# Redesigning a minibinder against a DUF892 family protein

The target was a DUF892 family protein.

Target sequence: MKTANEIFFYELAAMQDLEHQARSILGLLIGTRIQDSTLKRIIEDMAHASERHSDRIDACLRHLGTAPLQTRSAPIRGVQDDFQVFLRTPHNDAVRDLYALNAAQRITKLAIAGYEHLTDWATTIAAVTCTQCLLKNLIEKTETSQQLRKLNQTLSEQLLATTT

Starting binder: DDDIDDVFRAAIRGSSPELAREIVDARQFAKRLLRKIRRRRRNNGDDETTDAKLNLVKRYFRQQVRSLVRRHRRSQRRGGDDDDDDDDDRRR

Modelled complex:
């Protein structure tokens, strides 16, 4: 790749693949029968957000006049693999919920890093519409990360109280 | 909002109608996001990331305006060299 536009197109496609894989992993998490109702609601909202965020990436690609490339995000595959290894052994409900929360937070942090990088590129190449779409996604991911962080504090403290 | 307005006023001065429209659109978007973040803070209480989100919007607005101005200057100077020189803090 030789141009800033080519790098941006490649990374948009990688980010869209990340969102598609995130939806799949979030579906796996929901299927594990999450007990905490707040965690379940956040993960369901994350799956809907991933679809909305992918739609904004599609809008960026159409505005630039190119079709998305087939690219796979390798780091997010590790989140799925780690969670599937975890599921191979039985765990109590509180431990399972915390591990699902951790997986959701890992997905969110990978997305934040990706959107920060993409938004920087979009502003650098003066792609105004793309900057706006990507910034909306970044802000929404940041809000999700805060929700997960707050819930992690609550659930972790509850687990400690029952095991000590 | 004062920070957004200061950047806007500095950039709009002397701008072509085309560049001015792009800067106006960028400002309107930034102000809508700032109002949404502030409204959420009032309704739901402050959170740890509110100030970070506000600063993020302001930062990207400044970067976007800078990039728009630079792109405009390059297109006006297309008949000359592509490697334009900057001010003396970055001058030769």
């Amino acid at each position: 790749m030789k141009t800033a536009n080519e790098i941006f197109f490649y990374e948009l496609a990688a980010m869209q693949d990340l969102e598609h894989q995130a939806r799949s992993i979030l579906g796996l998490l929901i299927g594990t029968r999450i007990q905490d109702s707040t965690l379940k609601r956040i993960i369901e909202d994350m799956a809907h957000a991933s679809e909305r965020h992918s739609d904004r990436i599609d809008a960026c690609l159409r505005h630039l006049g190119t079709a998305p490339l087939q690219t796979r995000s390798a780091p997010i595959r590790g989140v799925q693999d780690d969670f599937q290894v975890f599921l191979r052994t039985p765990h109590n409900d509180a431990v399972r919920d915390l591990y699902a929360l951790n997986a959701a937070q890992r997905i969110t942090k990978l997305a934040i890093a990706g959107y920060e990088h993409l938004t920087d590129w979009a502003t650098t190449i003066a792609a105004v519409t793309c900057t706006q779409c990507l910034l909306k996604n970044l802000i929404e991911k940041t809000e999700t990360s805060q929700q997960l962080r707050k819930l992690n504090q609550t659930l972790s403290e509850q687990l400690l109280a029952t095991t000590t | 909002d004062d920070d957004i307005d200061d950047v806007f006023r500095a950039a709009i001065r002397g701008s072509s109608p085309e560049l001015a429209r792009e800067i106006v659109d960028a400002r309107q978007f930034a102000k809508r996001l700032l109002r949404k973040i502030r409204r959420r803070r009032r309704n739901n209480g402050d959170d740890e990331t509110t100030d970070a989100k506000l600063n993020l919007v302001k930062r990207y607005f400044r970067q976007q305006v800078r990039s728009l101005v630079r792109r405009h200057r390059r297109s006006q100077r297309r008949g000359g060299d592509d490697d334009d020189d900057d001010d003396d803090d970055r001058r030769r």

All structures and binding outcomes here were predicted by computer, not measured.

## Design 1

D47→S, T49→N and L56→S sent computed binding far below that of the starting binder, which remained the current lead. In the binder's third helix, T49 had rested against target T142 and Q146, and L56 against target L135 and L138. Loop residue D47 had only grazed the target. The variant had no reliable bound arrangement, but a small, polar serine was a plausible misfit beside two leucines.

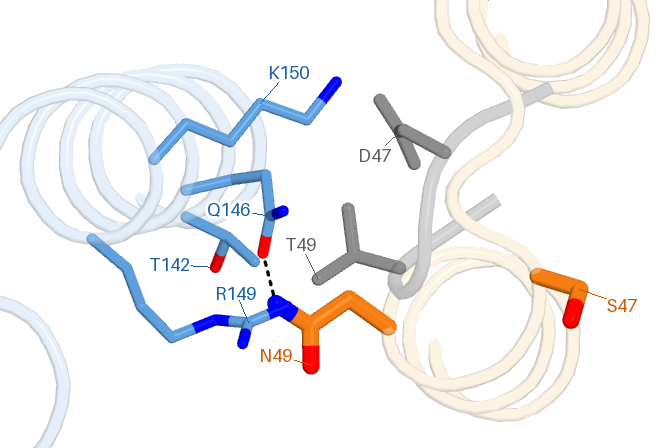
T49→N and D47→S near target T142, Q146, R149 and K150, with old side chains gray, new ones orange and target residues blue. Each close-up shows one of several predicted models, with close polar atoms joined by dashes; some don't hold up in repeat predictions, and the text doesn't count them.

## Design 2

With D25→K, Q64→M and R91→F, computed binding went up, and this design became the current lead. In helix 3, Q64 had touched target V128 and hydrogen-bonded to T131. Methionine gave up that bond but lay across target T123, A126, V128 and T131, suggesting that a flexible, nonpolar chain suited this methyl-rich patch. Binder K25 only brushed the target and F91 made no lasting contact, though no substitution was tested alone.

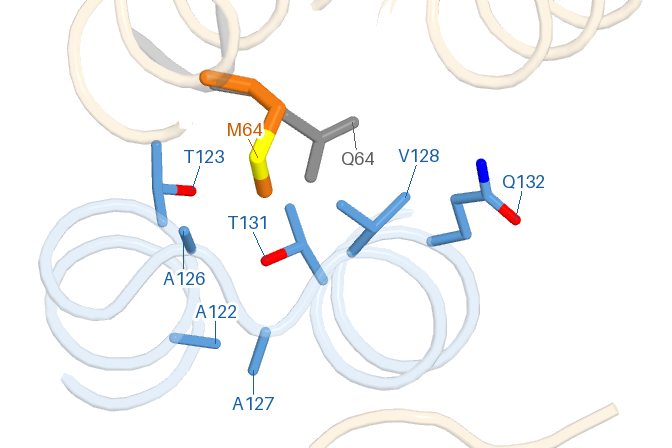
Q64→M beside target T123, A126, V128 and T131.

## Design 3

I37→Y, L56→S and R70→T were predicted to weaken binding greatly and were dropped. Binder I37 and R70 had been marginal contacts, whereas L56 had nestled against target L135 and L138. As in design 1, a serine at 56 came with no dependable placement of the binder, strengthening the inference that this position needed hydrophobic bulk.

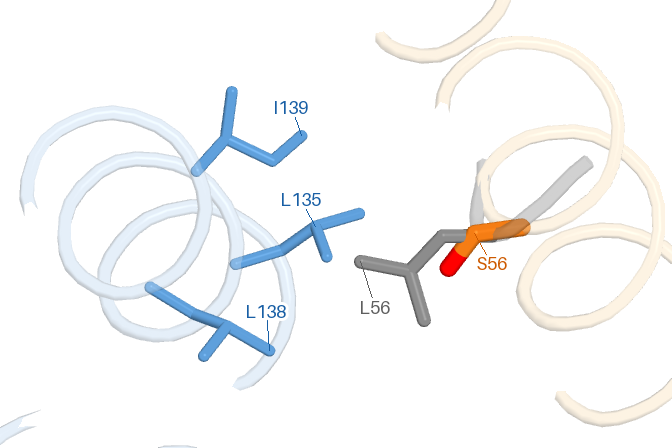
L56→S near target L135, L138 and I139.

## Design 4

Q63→D, L68→F and R90→Y scored far below the current lead. In helix 3, L68 had covered target A126 and V128, but phenylalanine kept only V128, and binder R71 also lost its packing against A126. The rigid ring may have fitted this spot poorly. Binder D63 lay against target T123, perhaps bringing its charge too near target D120, while Y90 stayed clear.

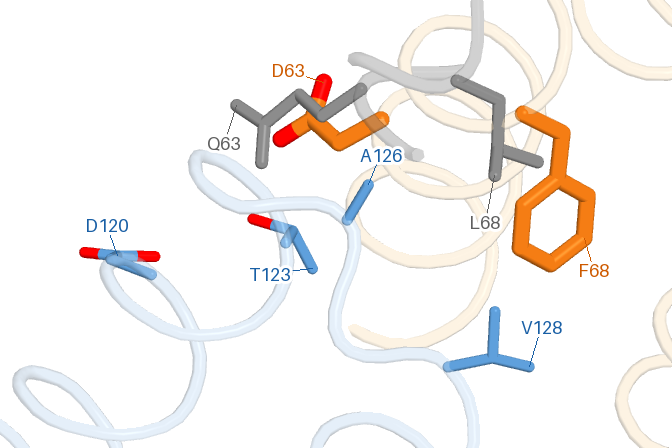
L68→F and Q63→D with target D120, T123, A126 and V128.

## Design 5

Computed binding went down with Q63→E, M64→Q and R90→F. Restoring glutamine at binder position 64 kept contact with target V128 and T131 but gave up T123 and A126, consistent with methionine being the better fit. Binder E63 only skimmed target T123. In the binder's tail, F90 reached target N5, L64 and I125, yet these additions did not rescue the design.

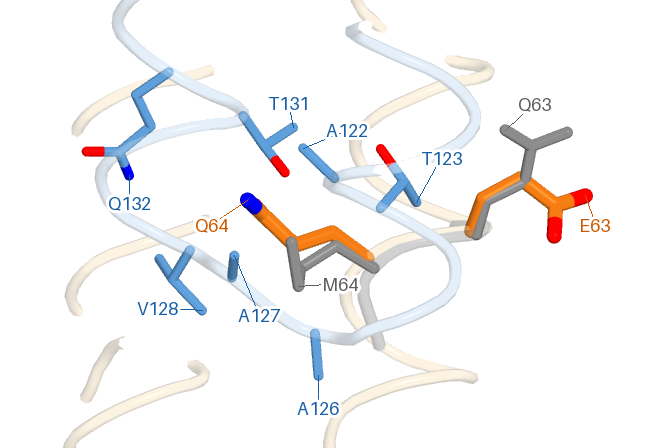
M64→Q and Q63→E near target T123, A126, V128 and T131.

## Design 6

D47→A, D82→P and D84→V left computed binding essentially unchanged, so design 2 remained the current lead. All three lay in binder loops, without stable target contact before or after. Binder F91 found new partners in target N5, F8 and L64, and binder E48 lost a hydrogen bond to target Q146, with no net benefit.

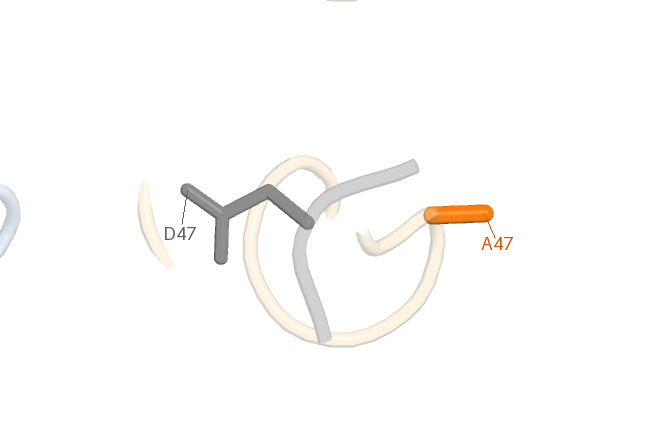
D47→A, with the old binder laid onto the new pose and no target residue close enough to draw.

## Design 7

L33→F, V57→W and Y60→H were expected to reduce affinity sharply. Binder Y60 had spanned target T119, D120, T123 and L135 while hydrogen-bonding to D120. Binder L33 had leaned on target L135 and I139, which V57 grazed. Two larger aromatics may have crowded that surface as histidine shortened the reach of position 60, but the complex was too uncertain to tell.

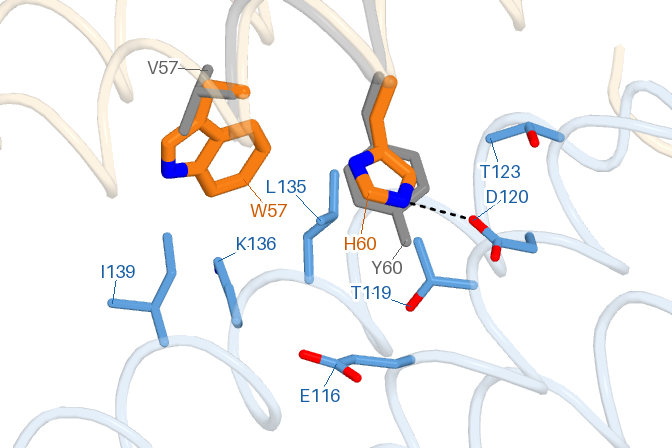
Y60→H and V57→W near target T119, D120, T123, L135 and I139.

## Design 8

I37→Q, Y60→K and R70→W also drove computed binding far down. Binder K60 formed a salt bridge with target D120, hydrogen-bonded to T119 and still touched T123 and L135. Those contacts looked reasonable, but a thin, charged chain probably replaced tyrosine's broad ring poorly. Binder Q37 remained peripheral, and W70 lost arginine's faint contact with target T124.

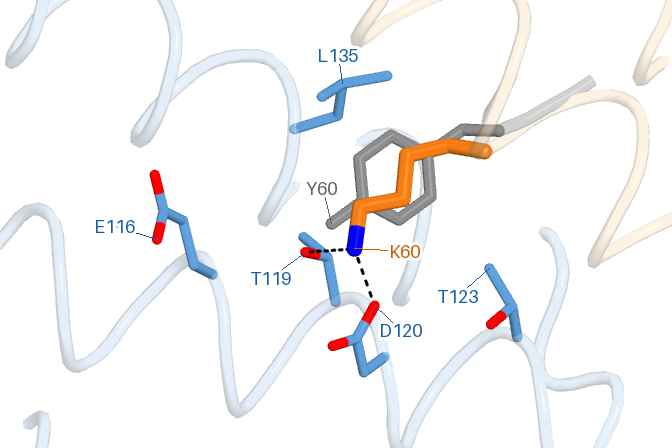
Y60→K among target T119, D120, T123 and L135.

## Design 9

A26→H, K53→L and Q63→E scored below the current lead. In helix 3, K53 had formed a salt bridge with target E143, which leucine could not do. The binder adopted a different pose, with its L53 against target A126, V128 and T131, its H26 against target T142, and its E63 out of contact. Losing the charge pair may have helped dislodge the original arrangement.

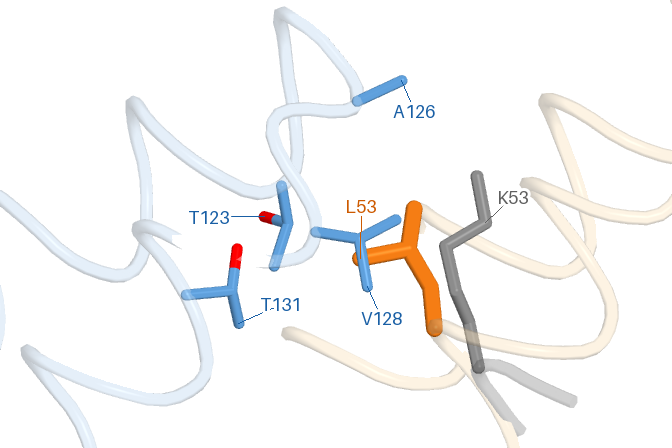
K53→L near target T123, A126, V128 and T131, with the old binder laid onto the new pose.

## Design 10

L68→R, R71→I and D89→P were predicted to weaken binding substantially. Binder R68 kept target A126 but lost V128, a nonpolar partner better suited to leucine. Binder R71 had hydrogen-bonded to the backbone of target A126, whereas isoleucine, with no side-chain donor, rested on I125. Binder L56 and M64 each lost a contact too, suggesting wider loosening along helix 3. Binder P89 stayed away from the target.

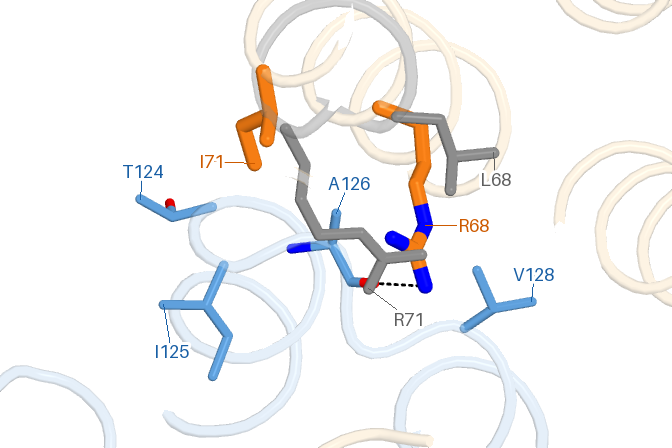
R71→I and L68→R beside target T124, I125, A126 and V128.

## Design 11

D2→A, M64→Q and D88→F lowered computed binding. Binder positions 2 and 88 had no consistent target contact in either form, while Q64 retained only target V128 of methionine's partners. Together with designs 2 and 5, this made methionine the likeliest source of the earlier gain.

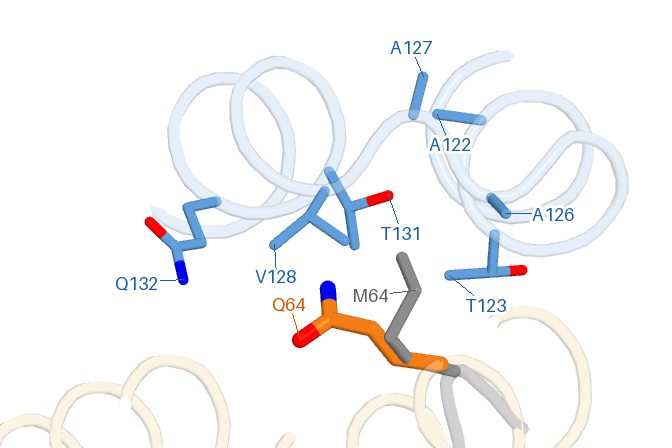
M64→Q beside target T123, A126, V128 and T131.

## Design 12

R40→E, R71→K and R90→F were expected to reduce affinity. In helix 2, R40 had paired with target E143, and glutamate turned that salt bridge into a close meeting of like charges. Binder K71 stayed positive but lost the hydrogen bond to the backbone of target A126, hinting that arginine's reach and shape mattered. Binder F90 found no stable partner this time.

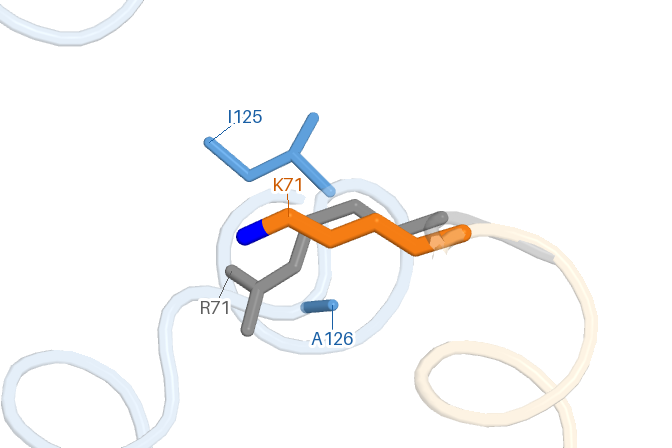
R71→K next to target I125 and A126.

## Design 13

A26→S, L33→E and R90→P were predicted to strengthen binding, and this design replaced design 2 as the current lead. In the tail, P90 settled against target I125, where arginine had made no lasting contact. In helix 2, S26 remained marginal, while E33 traded leucine's packing against target L135 and I139 for light contact with K136 and I139. Attraction to that lysine may have helped, but no salt bridge appeared, and the contacts did not clearly explain the gain.

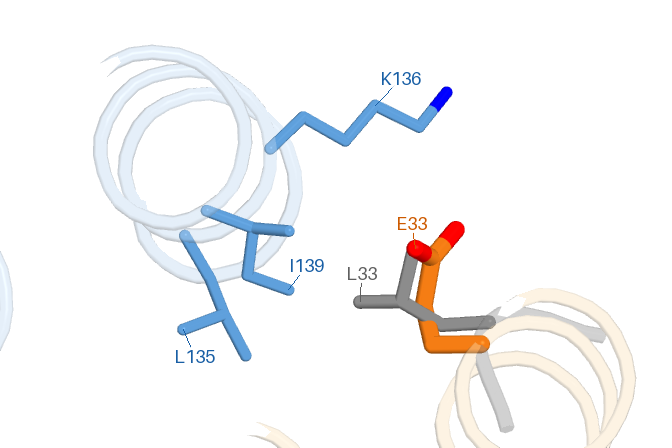
L33→E near target L135, K136 and I139.

## Design 14

Computed binding fell with E22→M, F29→K and R71→N. In helix 2, F29 had lain against target Q132 and K136. Lysine shifted to V128 and Q132, possibly repelled by K136. The shorter N71 lost the hydrogen bond to the backbone of target A126, as the other replacements for binder R71 had. Binder M22 made no persistent contact.

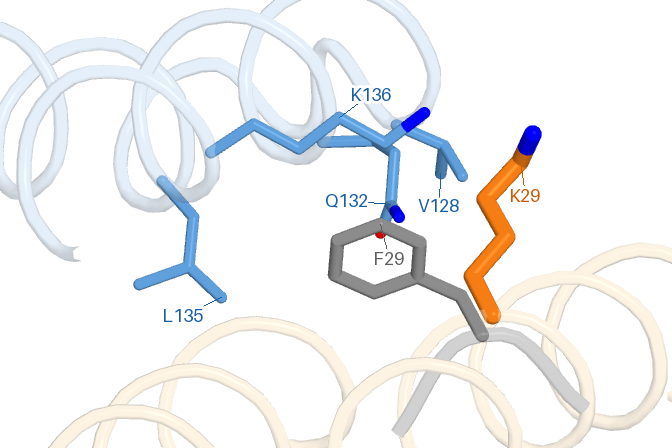
F29→K with target V128, Q132, L135 and K136.

## Design 15

F29→Q, Y60→R and R70→Y scored far below the current lead. Like lysine earlier, binder R60 formed a salt bridge with target D120, but it gave up T123 and L135. Binder Q29 lost target K136, and both Y70 and the unchanged S67 lost hydrogen bonds to the backbone of target T124. The new charge pair apparently could not offset these losses.

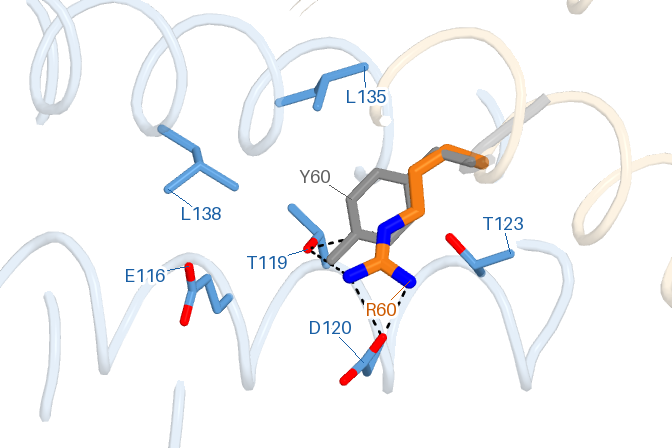
Y60→R near target T119, D120, T123 and L135.

## Design 16

E22→R, Y60→H and L68→V were predicted to weaken binding. Binder H60 kept much of tyrosine's packing but hydrogen-bonded to target T123 instead of D120. The smaller V68 only grazed target A126 and V128, and a new bond from binder R22 to the backbone of A126 was not enough to compensate. The milder decline suggested that histidine alone had not caused design 7's collapse.

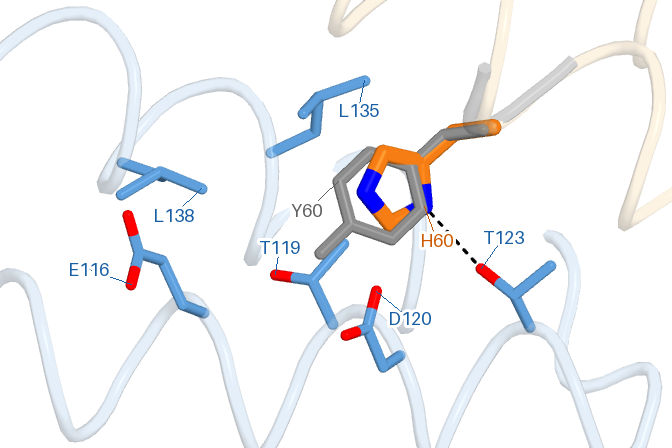
Y60→H among target T119, D120, T123 and L135.

## The final binder and what the target wants

Design 13 was the best overall, carrying D25→K, A26→S, L33→E, Q64→M, R90→P and R91→F. Its interface was modelled with confidence, and its computed binding stood far above the starting binder's.

Final binder: DDDIDDVFRAAIRGSSPELAREIVKSRQFAKRELRKIRRRRRNNGDDETTDAKLNLVKRYFRQMVRSLVRRHRRSQRRGGDDDDDDDDDPFR

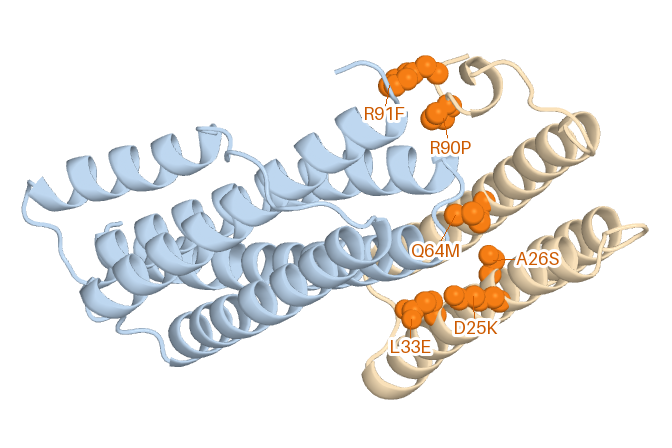
The whole final complex, with the target pale blue, the binder pale orange and the changed side chains as orange spheres.

The predictions favored a nonpolar face on binder helix 3: L56 against target L135 and L138, M64 across target T123, A126, V128 and T131, and L68 on target A126 and V128. Between them, binder position 60 did best as tyrosine, combining broad packing with a hydrogen bond to target D120. Binder F29 and T49 added packing against target Q132 and K136, and T142 and Q146, respectively.

Around this core, the predictions favored positive R40 and K53 facing target E143, negative E48 facing target R149, and S67, R70 and R71 hydrogen-bonding to the target backbone at T123, T124 and A126. Binder position 33 did not need to be hydrophobic, and extra aromatics in the tail brought no clear reward.

Because substitutions always came in groups, individual preferences remained inferences. The predictions argued against serine at binder position 56, glutamine at 64, acidic residues at 40 or 63, and replacing F29, Y60, L68 or R71 with the alternatives tried, even when a new salt bridge formed.